Interviewer: What is the target, and where does the binder sit?

Designer: It is the hydrogenase maturation peptidase HycI from unclassified Elusimicrobiota, possibly one domain of it. The site spans helices and loops, mixing acidic side chains with a hydrophobic patch.

Interviewer: The target sequence is: MKPAWLKTLQDELTGAKRVVLVGVGNPARGDDAAGVLIAQKIEAALLENKKQTLRFEKIDVVIAEDVIENYTGKIRKLRPTHIIIVDACMSGNLPGAVSIVDQSKIDDGEVSTHRLPLTMAIEYFKQELHAKTVLLGIEPQEITCEETISAVIKDAIETTSSVLCKYFSE

Our starting 75-residue minibinder is: MTEEEILKKIERHLREIIKSSKSLIKLLKRRKEIRKYGLGKFTEEEIEFNETMIRMTKIGIPFSIRKVKKYLKML

Co-folded model of the target and the binder:
Amino acid sequence: MKPAWLKTLQDELTGAKRVVLVGVGNPARGDDAAGVLIAQKIEAALLENKKQTLRFEKIDVVIAEDVIENYTGKIRKLRPTHIIIVDACMSGNLPGAVSIVDQSKIDDGEVSTHRLPLTMAIEYFKQELHAKTVLLGIEPQEITCEETISAVIKDAIETTSSVLCKYFSE
Amino acid sequence: MTEEEILKKIERHLREIIKSSKSLIKLLKRRKEIRKYGLGKFTEEEIEFNETMIRMTKIGIPFSIRKVKKYLKML
Repeated sequence: MKPAWLKTLQDELTGAKRVVLVGVGNPARGDDAAGVLIAQKIEAALLENKKQTLRFEKIDVVIAEDVIENYTGKIRKLRPTHIIIVDACMSGNLPGAVSIVDQSKIDDGEVSTHRLPLTMAIEYFKQELHAKTVLLGIEPQEITCEETISAVIKDAIETTSSVLCKYFSE
Repeated sequence: MTEEEILKKIERHLREIIKSSKSLIKLLKRRKEIRKYGLGKFTEEEIEFNETMIRMTKIGIPFSIRKVKKYLKML
């Protein structure tokens, strides 16, 4: 069964050739690890099955943690047509909800993250790399000072990773 | 959108402009130090990072200004 956010993602990736998936978050802060963990699972799956047929010309994973600005050079060298940022985002949904975050909410700062304003990064990628950026947000239950992740977010990580891996391999 | 919601969006973008301007000042001061002392004191990675952050900030400030102008017209 395809979640609604996957259909939205497919629409946003129309014409994509080289896709870079960027995992953002802080593994030491509970549910804030979600984007990093999803990206790690996808990277591991891609390495384990290198002979699989991929939906795009190229898919690369960048584990940026909470310092995406340190990876702009690496992302640039990958020459992406599209960038998917995966991040824990407070947007008023139920914990564990996964969605493609509306660009207008990102632009207006209505999505709460702890990082460099995503707007700057998205505009940088657009102007300097000519790459379209999509934000895949996971609503956290709890941001803590510990590595423990809530059960609902563990489930969201597993489901999101599985859906994305399947989508990329078709 | 209500007038109150529009004013809140304007306020948010104005705060971003101020924050980004302060960051740019620090980055430009660091650029002067990099130019003065060079690789004897800074790594190539530190130099490249500082330049990237300057470019990102110089993109972000005009973006926020455009948002303020857009929302002012909606009032």

Designer: All structures and outcomes here are computed, not measured. Each variant edits the binder and is compared with the reference, the best design so far.

Interviewer: Does M53Q/I59L leave affinity intact?

Designer: No, predicted affinity drops. In the binder's second helix, M53 rests against target E69, and I59 against target E123, Y124 and Q127. The variant has no reliable pose, so its contacts are unknown.

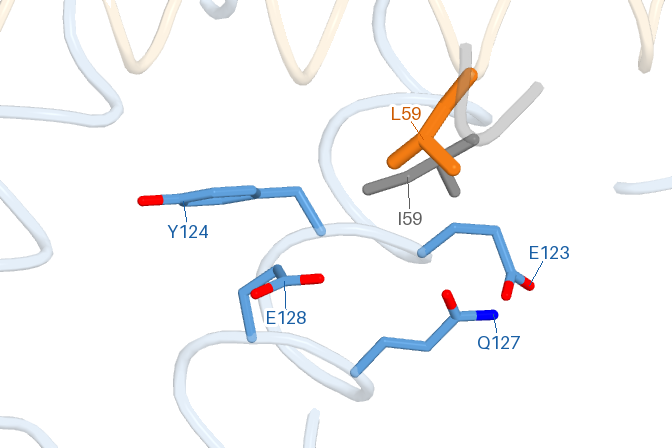
I59L near target E123, Y124, Q127 and E128, with the old side chain gray, the new orange and target residues blue. These views use one predicted model apiece and draw its polar contacts as dashes; the text counts only contacts that most of the models share.

Interviewer: With only R12E/G60M changed, would binding remain the same?

Designer: No, it is predicted to fall sharply. First-helix R12 hydrogen-bonds to the backbone of target D108 and G109, while second-helix G60 grazes target M120. The new placement is uncertain, but glutamate may be repelled by that acidic stretch.

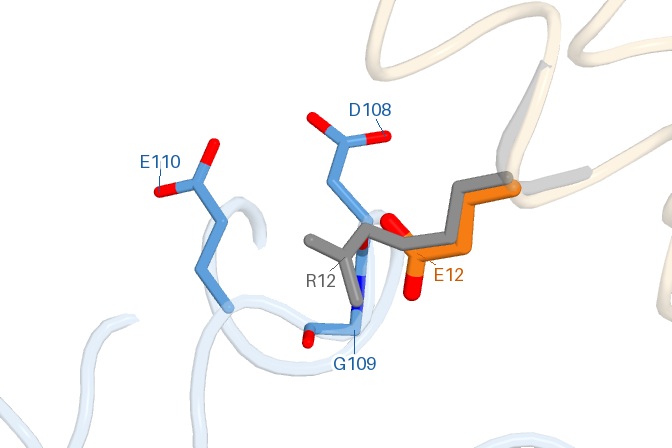
R12E, overlaid on the reference pose, near target D108, G109 and E110.

Interviewer: Would K67L/Y71R make the complex more or less stable?

Designer: Less stable, by prediction, with no dependable pose. The second helix gives up K67, salt-bridged to target D107, and Y71, hydrogen-bonded to target D108. Either loss could matter.

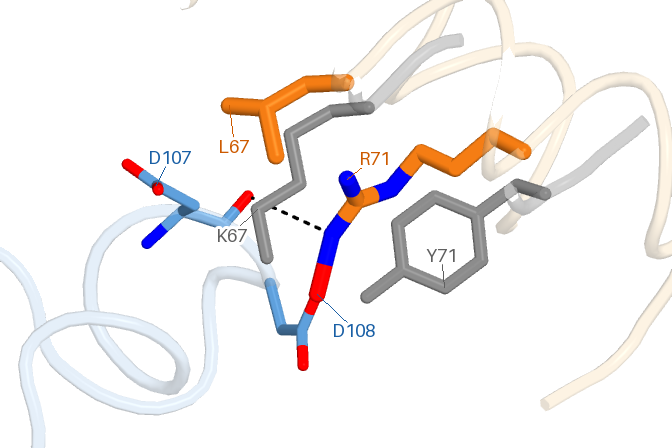
K67L/Y71R beside target D107 and D108.

Interviewer: Imagine a version differing only by R12K/H13N. How would its affinity compare?

Designer: Far lower, the prediction says. Binder R12 and H13 both hydrogen-bond to target D108. Lysine keeps the charge, yet the variant cannot be placed confidently, suggesting that charge alone is insufficient.

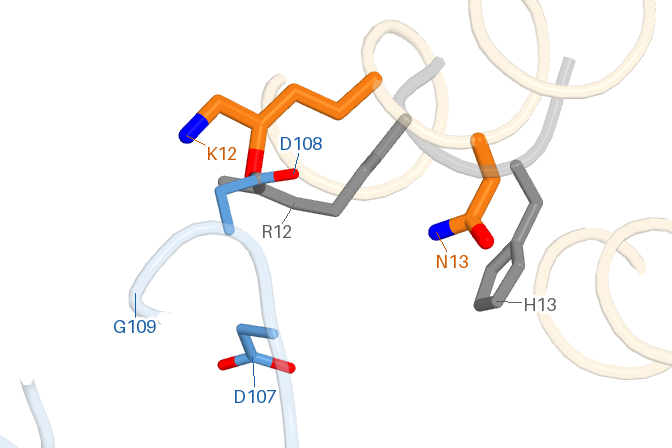
R12K/H13N beside target D107, D108 and G109.

Interviewer: Is I59Q/K67M an upgrade?

Designer: No, it is a large predicted downgrade, with the pose unresolved. Glutamine makes the packing residue at binder position 59 polar, and methionine cannot form a salt bridge with target D107.

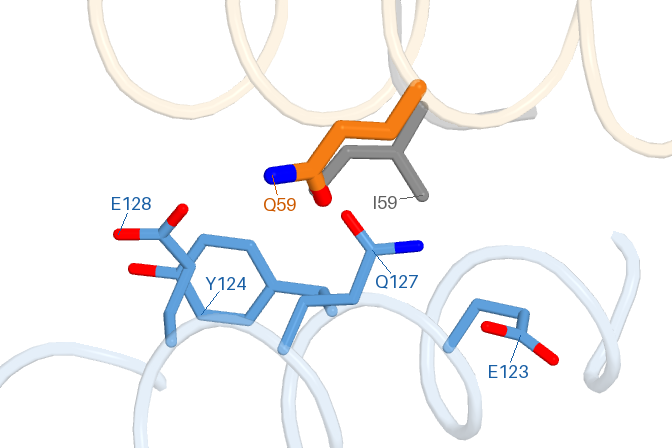
I59Q, overlaid on the reference pose, near target E123, Y124, Q127 and E128.

Interviewer: A colleague wonders whether F49Y/I59V binds better or worse. Your opinion?

Designer: Predicted binding is comparable, so the reference stays. Second-helix F49 lies against target E69 and N70, whereas tyrosine keeps only E69. The smaller valine loses target Y124. Binder R66 gains a salt bridge to target E123, perhaps compensating, while binder R12 loses its bond to target G109.

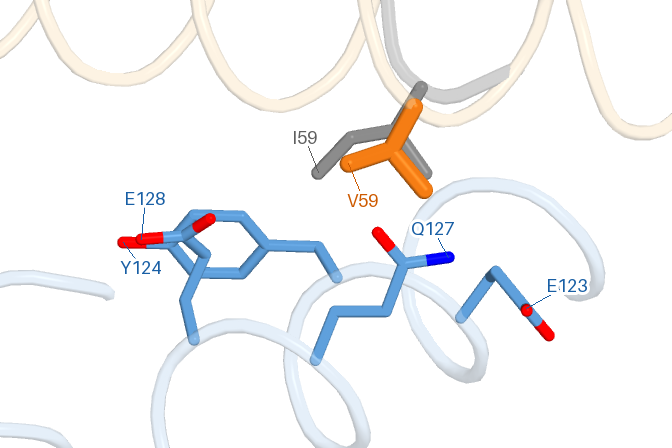
I59V near target E123, Y124, Q127 and E128.

Interviewer: Does F49M/Y71L preserve affinity?

Designer: No, computed affinity drops steeply. Both aromatic rings go, and leucine cannot replace the hydrogen bond to target D108. Without a trustworthy pose, the cause stays open.

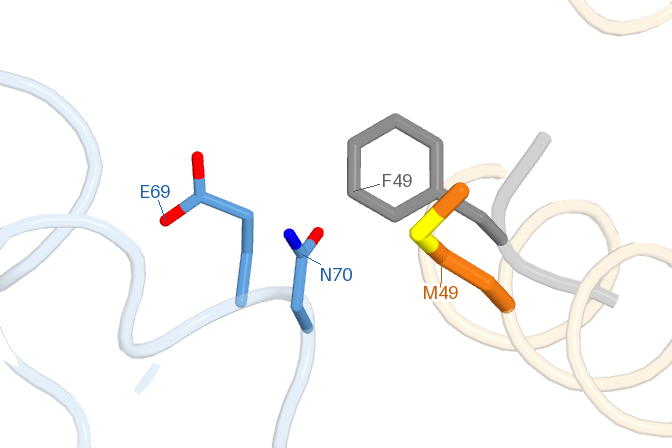
F49M beside target E69 and N70.

Interviewer: If M56Q/K67Q were the only difference, would binding be unchanged?

Designer: No, it is expected to decrease. Second-helix M56 nestles among target L116, M120, A121 and Y124, a patch probably ill-suited to polar glutamine. Binder position 67 also loses its charge. The new contacts are uncertain.

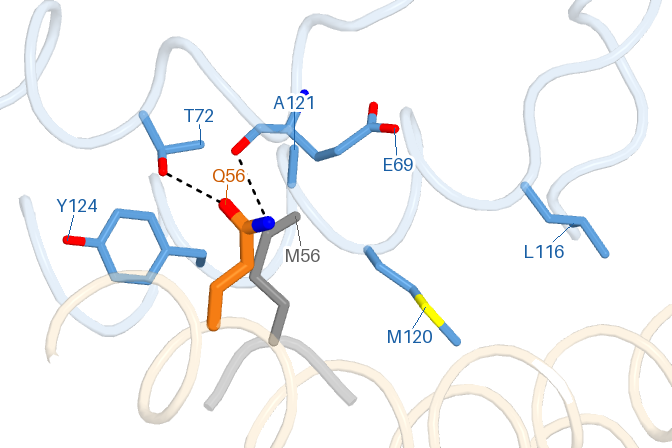
M56Q among target E69, T72, L116, M120, A121 and Y124.

Interviewer: With R12T/F63N, is the complex more or less stable?

Designer: Much less stable in the prediction, with no clear pose. Second-helix F63 covers target D107, T119 and E123, and binder R12 reaches the target backbone. Both shorter replacements may leave gaps.

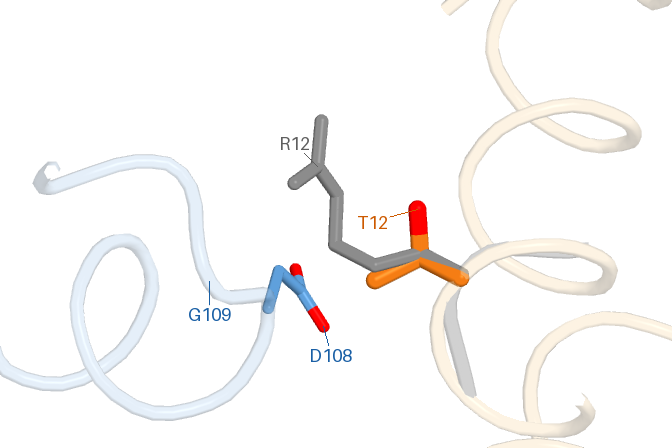
R12T, overlaid on the reference pose, near target D108 and G109.

Interviewer: Picture the reference with M56Q/K67R. How does affinity compare?

Designer: Modelled affinity is far lower, and the placement is doubtful. Keeping a positive charge at binder position 67 does not rescue M56Q. That casts suspicion on losing methionine, though neither edit is isolated.

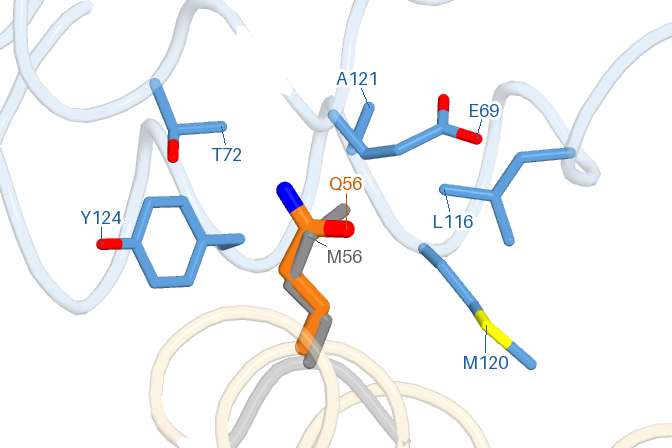
M56Q, overlaid on the reference pose, among target E69, T72, L116, M120, A121 and Y124.

Interviewer: Is F49Q/G60Y an upgrade?

Designer: Yes, a large predicted upgrade, and it becomes the reference. Where glycine only brushed target M120, binder Y60 lies against target P117, T119 and M120, plausibly filling empty space. Binder Q49 now only skims target E69 and N70, though either edit could contribute. Binder R12 trades its bond to target G109 for packing against D108, and binder K67 stops packing against target D107.

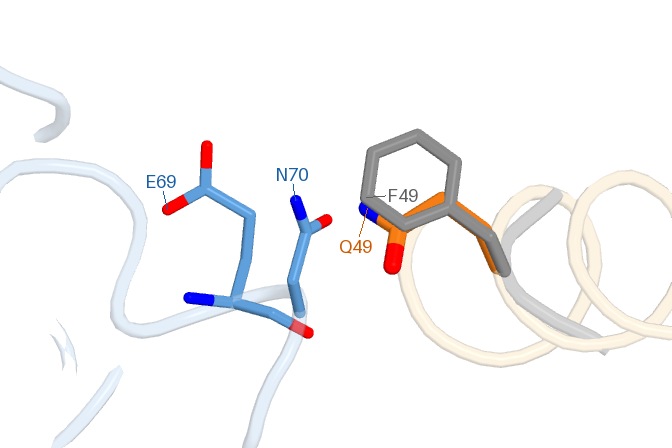
F49Q beside target E69 and N70.

Interviewer: My colleague asks whether R12Y/T52V binds better or worse. Your view?

Designer: It is predicted to bind more strongly, and both edits carry forward. Binder Y12 leans on target D108 and G109 without arginine's backbone hydrogen bond. Second-helix V52 keeps threonine's contacts with target T72 and Y124, where swapping a hydroxyl for a methyl may suit the packing.

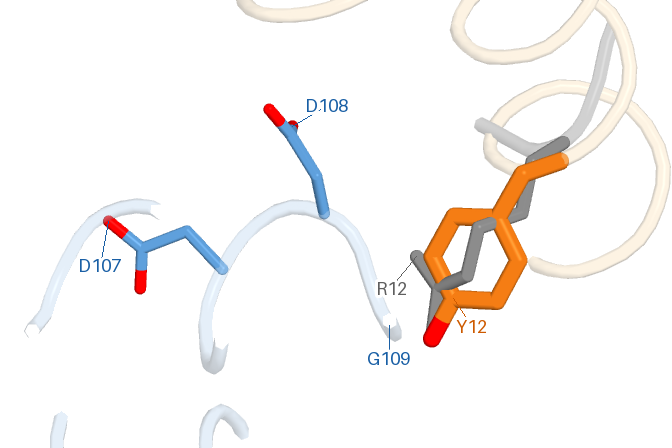
R12Y beside target D107, D108 and G109.

Interviewer: Does M53A/Y60F leave affinity intact?

Designer: No, predicted affinity drops. Binder A53 no longer reaches target E69, while F60 keeps tyrosine's packing partners and Q49 settles against target N70. The lost methionine contact is a plausible cause, but tyrosine's hydroxyl may also matter.

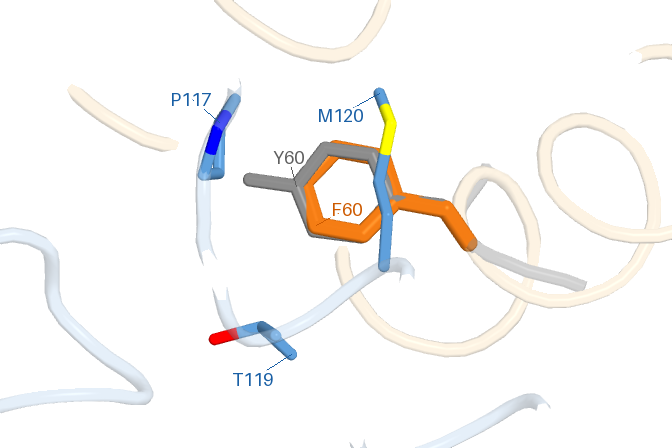
Y60F beside target P117, T119 and M120.

Interviewer: With just V52E/I59A, would binding stay the same?

Designer: No, computed binding weakens greatly. Binder E52 exchanges valine's packing for contact with target G73, a salt bridge to R76 and a hydrogen bond to Y124. Binder A59 retains only target Q127. Binder R66 pairs with target E123, but binder R55 nears the like-charged target R76. The new polar contacts apparently cannot repay the lost packing.

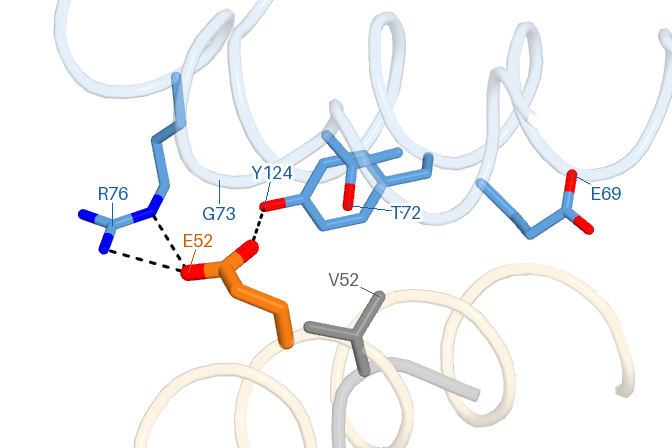
V52E among target E69, T72, G73, R76 and Y124.

Interviewer: Would P62R/S64N make the complex more or less stable?

Designer: More stable, by prediction, making it the reference. Neither second-helix position contacts the target steadily, before or after. Elsewhere, binder M56 gains target E69, and binder R66 forms a salt bridge with target E123. Removing proline might regularize the helix, but the edited residues' contacts offer no explanation.

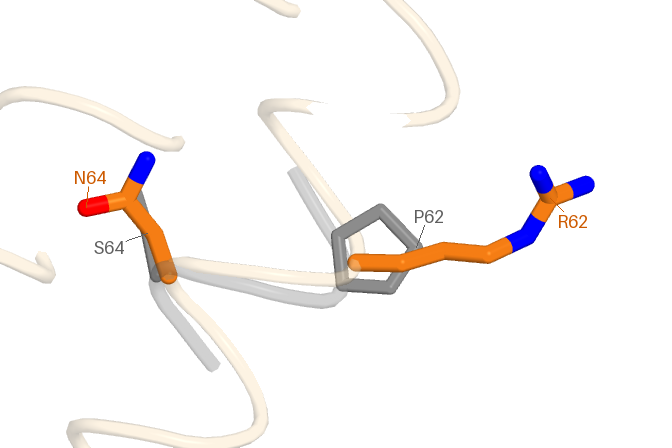
P62R/S64N, with no target residue close enough to draw.

Interviewer: Which design is best overall?

Designer: The one combining R12Y/F49Q/T52V/G60Y/P62R/S64N. It is predicted to bind far better than the start, with a confidently modelled interface: MTEEEILKKIEYHLREIIKSSKSLIKLLKRRKEIRKYGLGKFTEEEIEQNEVMIRMTKIYIRFNIRKVKKYLKML

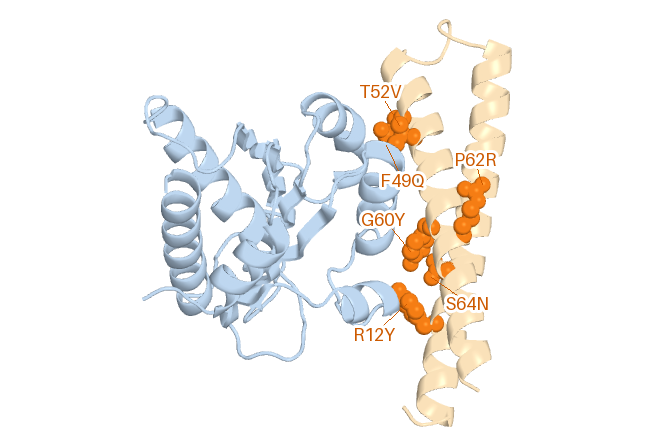
The final complex, with the target pale blue, the binder pale orange and changed side chains as orange spheres.

Interviewer: What does this target want from a binder?

Designer: The predictions favor a hydrophobic and aromatic face: binder V52, M56 and I59 around target Y124, with Y60 and F63 beside target T119. At one end, binder M53 rests on target E69, and polar Q49 now hydrogen-bonds to target N70 and the E69 backbone.

They also favor positive charges and hydrogen-bond donors facing the acids. Binder K9 pairs with target D108 and E110, binder K67 now with D108, and binder R66 with E123. Binder H13 and Y71 hydrogen-bond to target D108, with aromatic Y12 alongside.

Because the edits come in pairs, individual preferences remain inferences. Still, the predictions argue against glutamate at binder positions 12 and 52, polar replacements at 56, 59 and 63, alanine at 53 or 59, and removing the partners of target D107 and D108.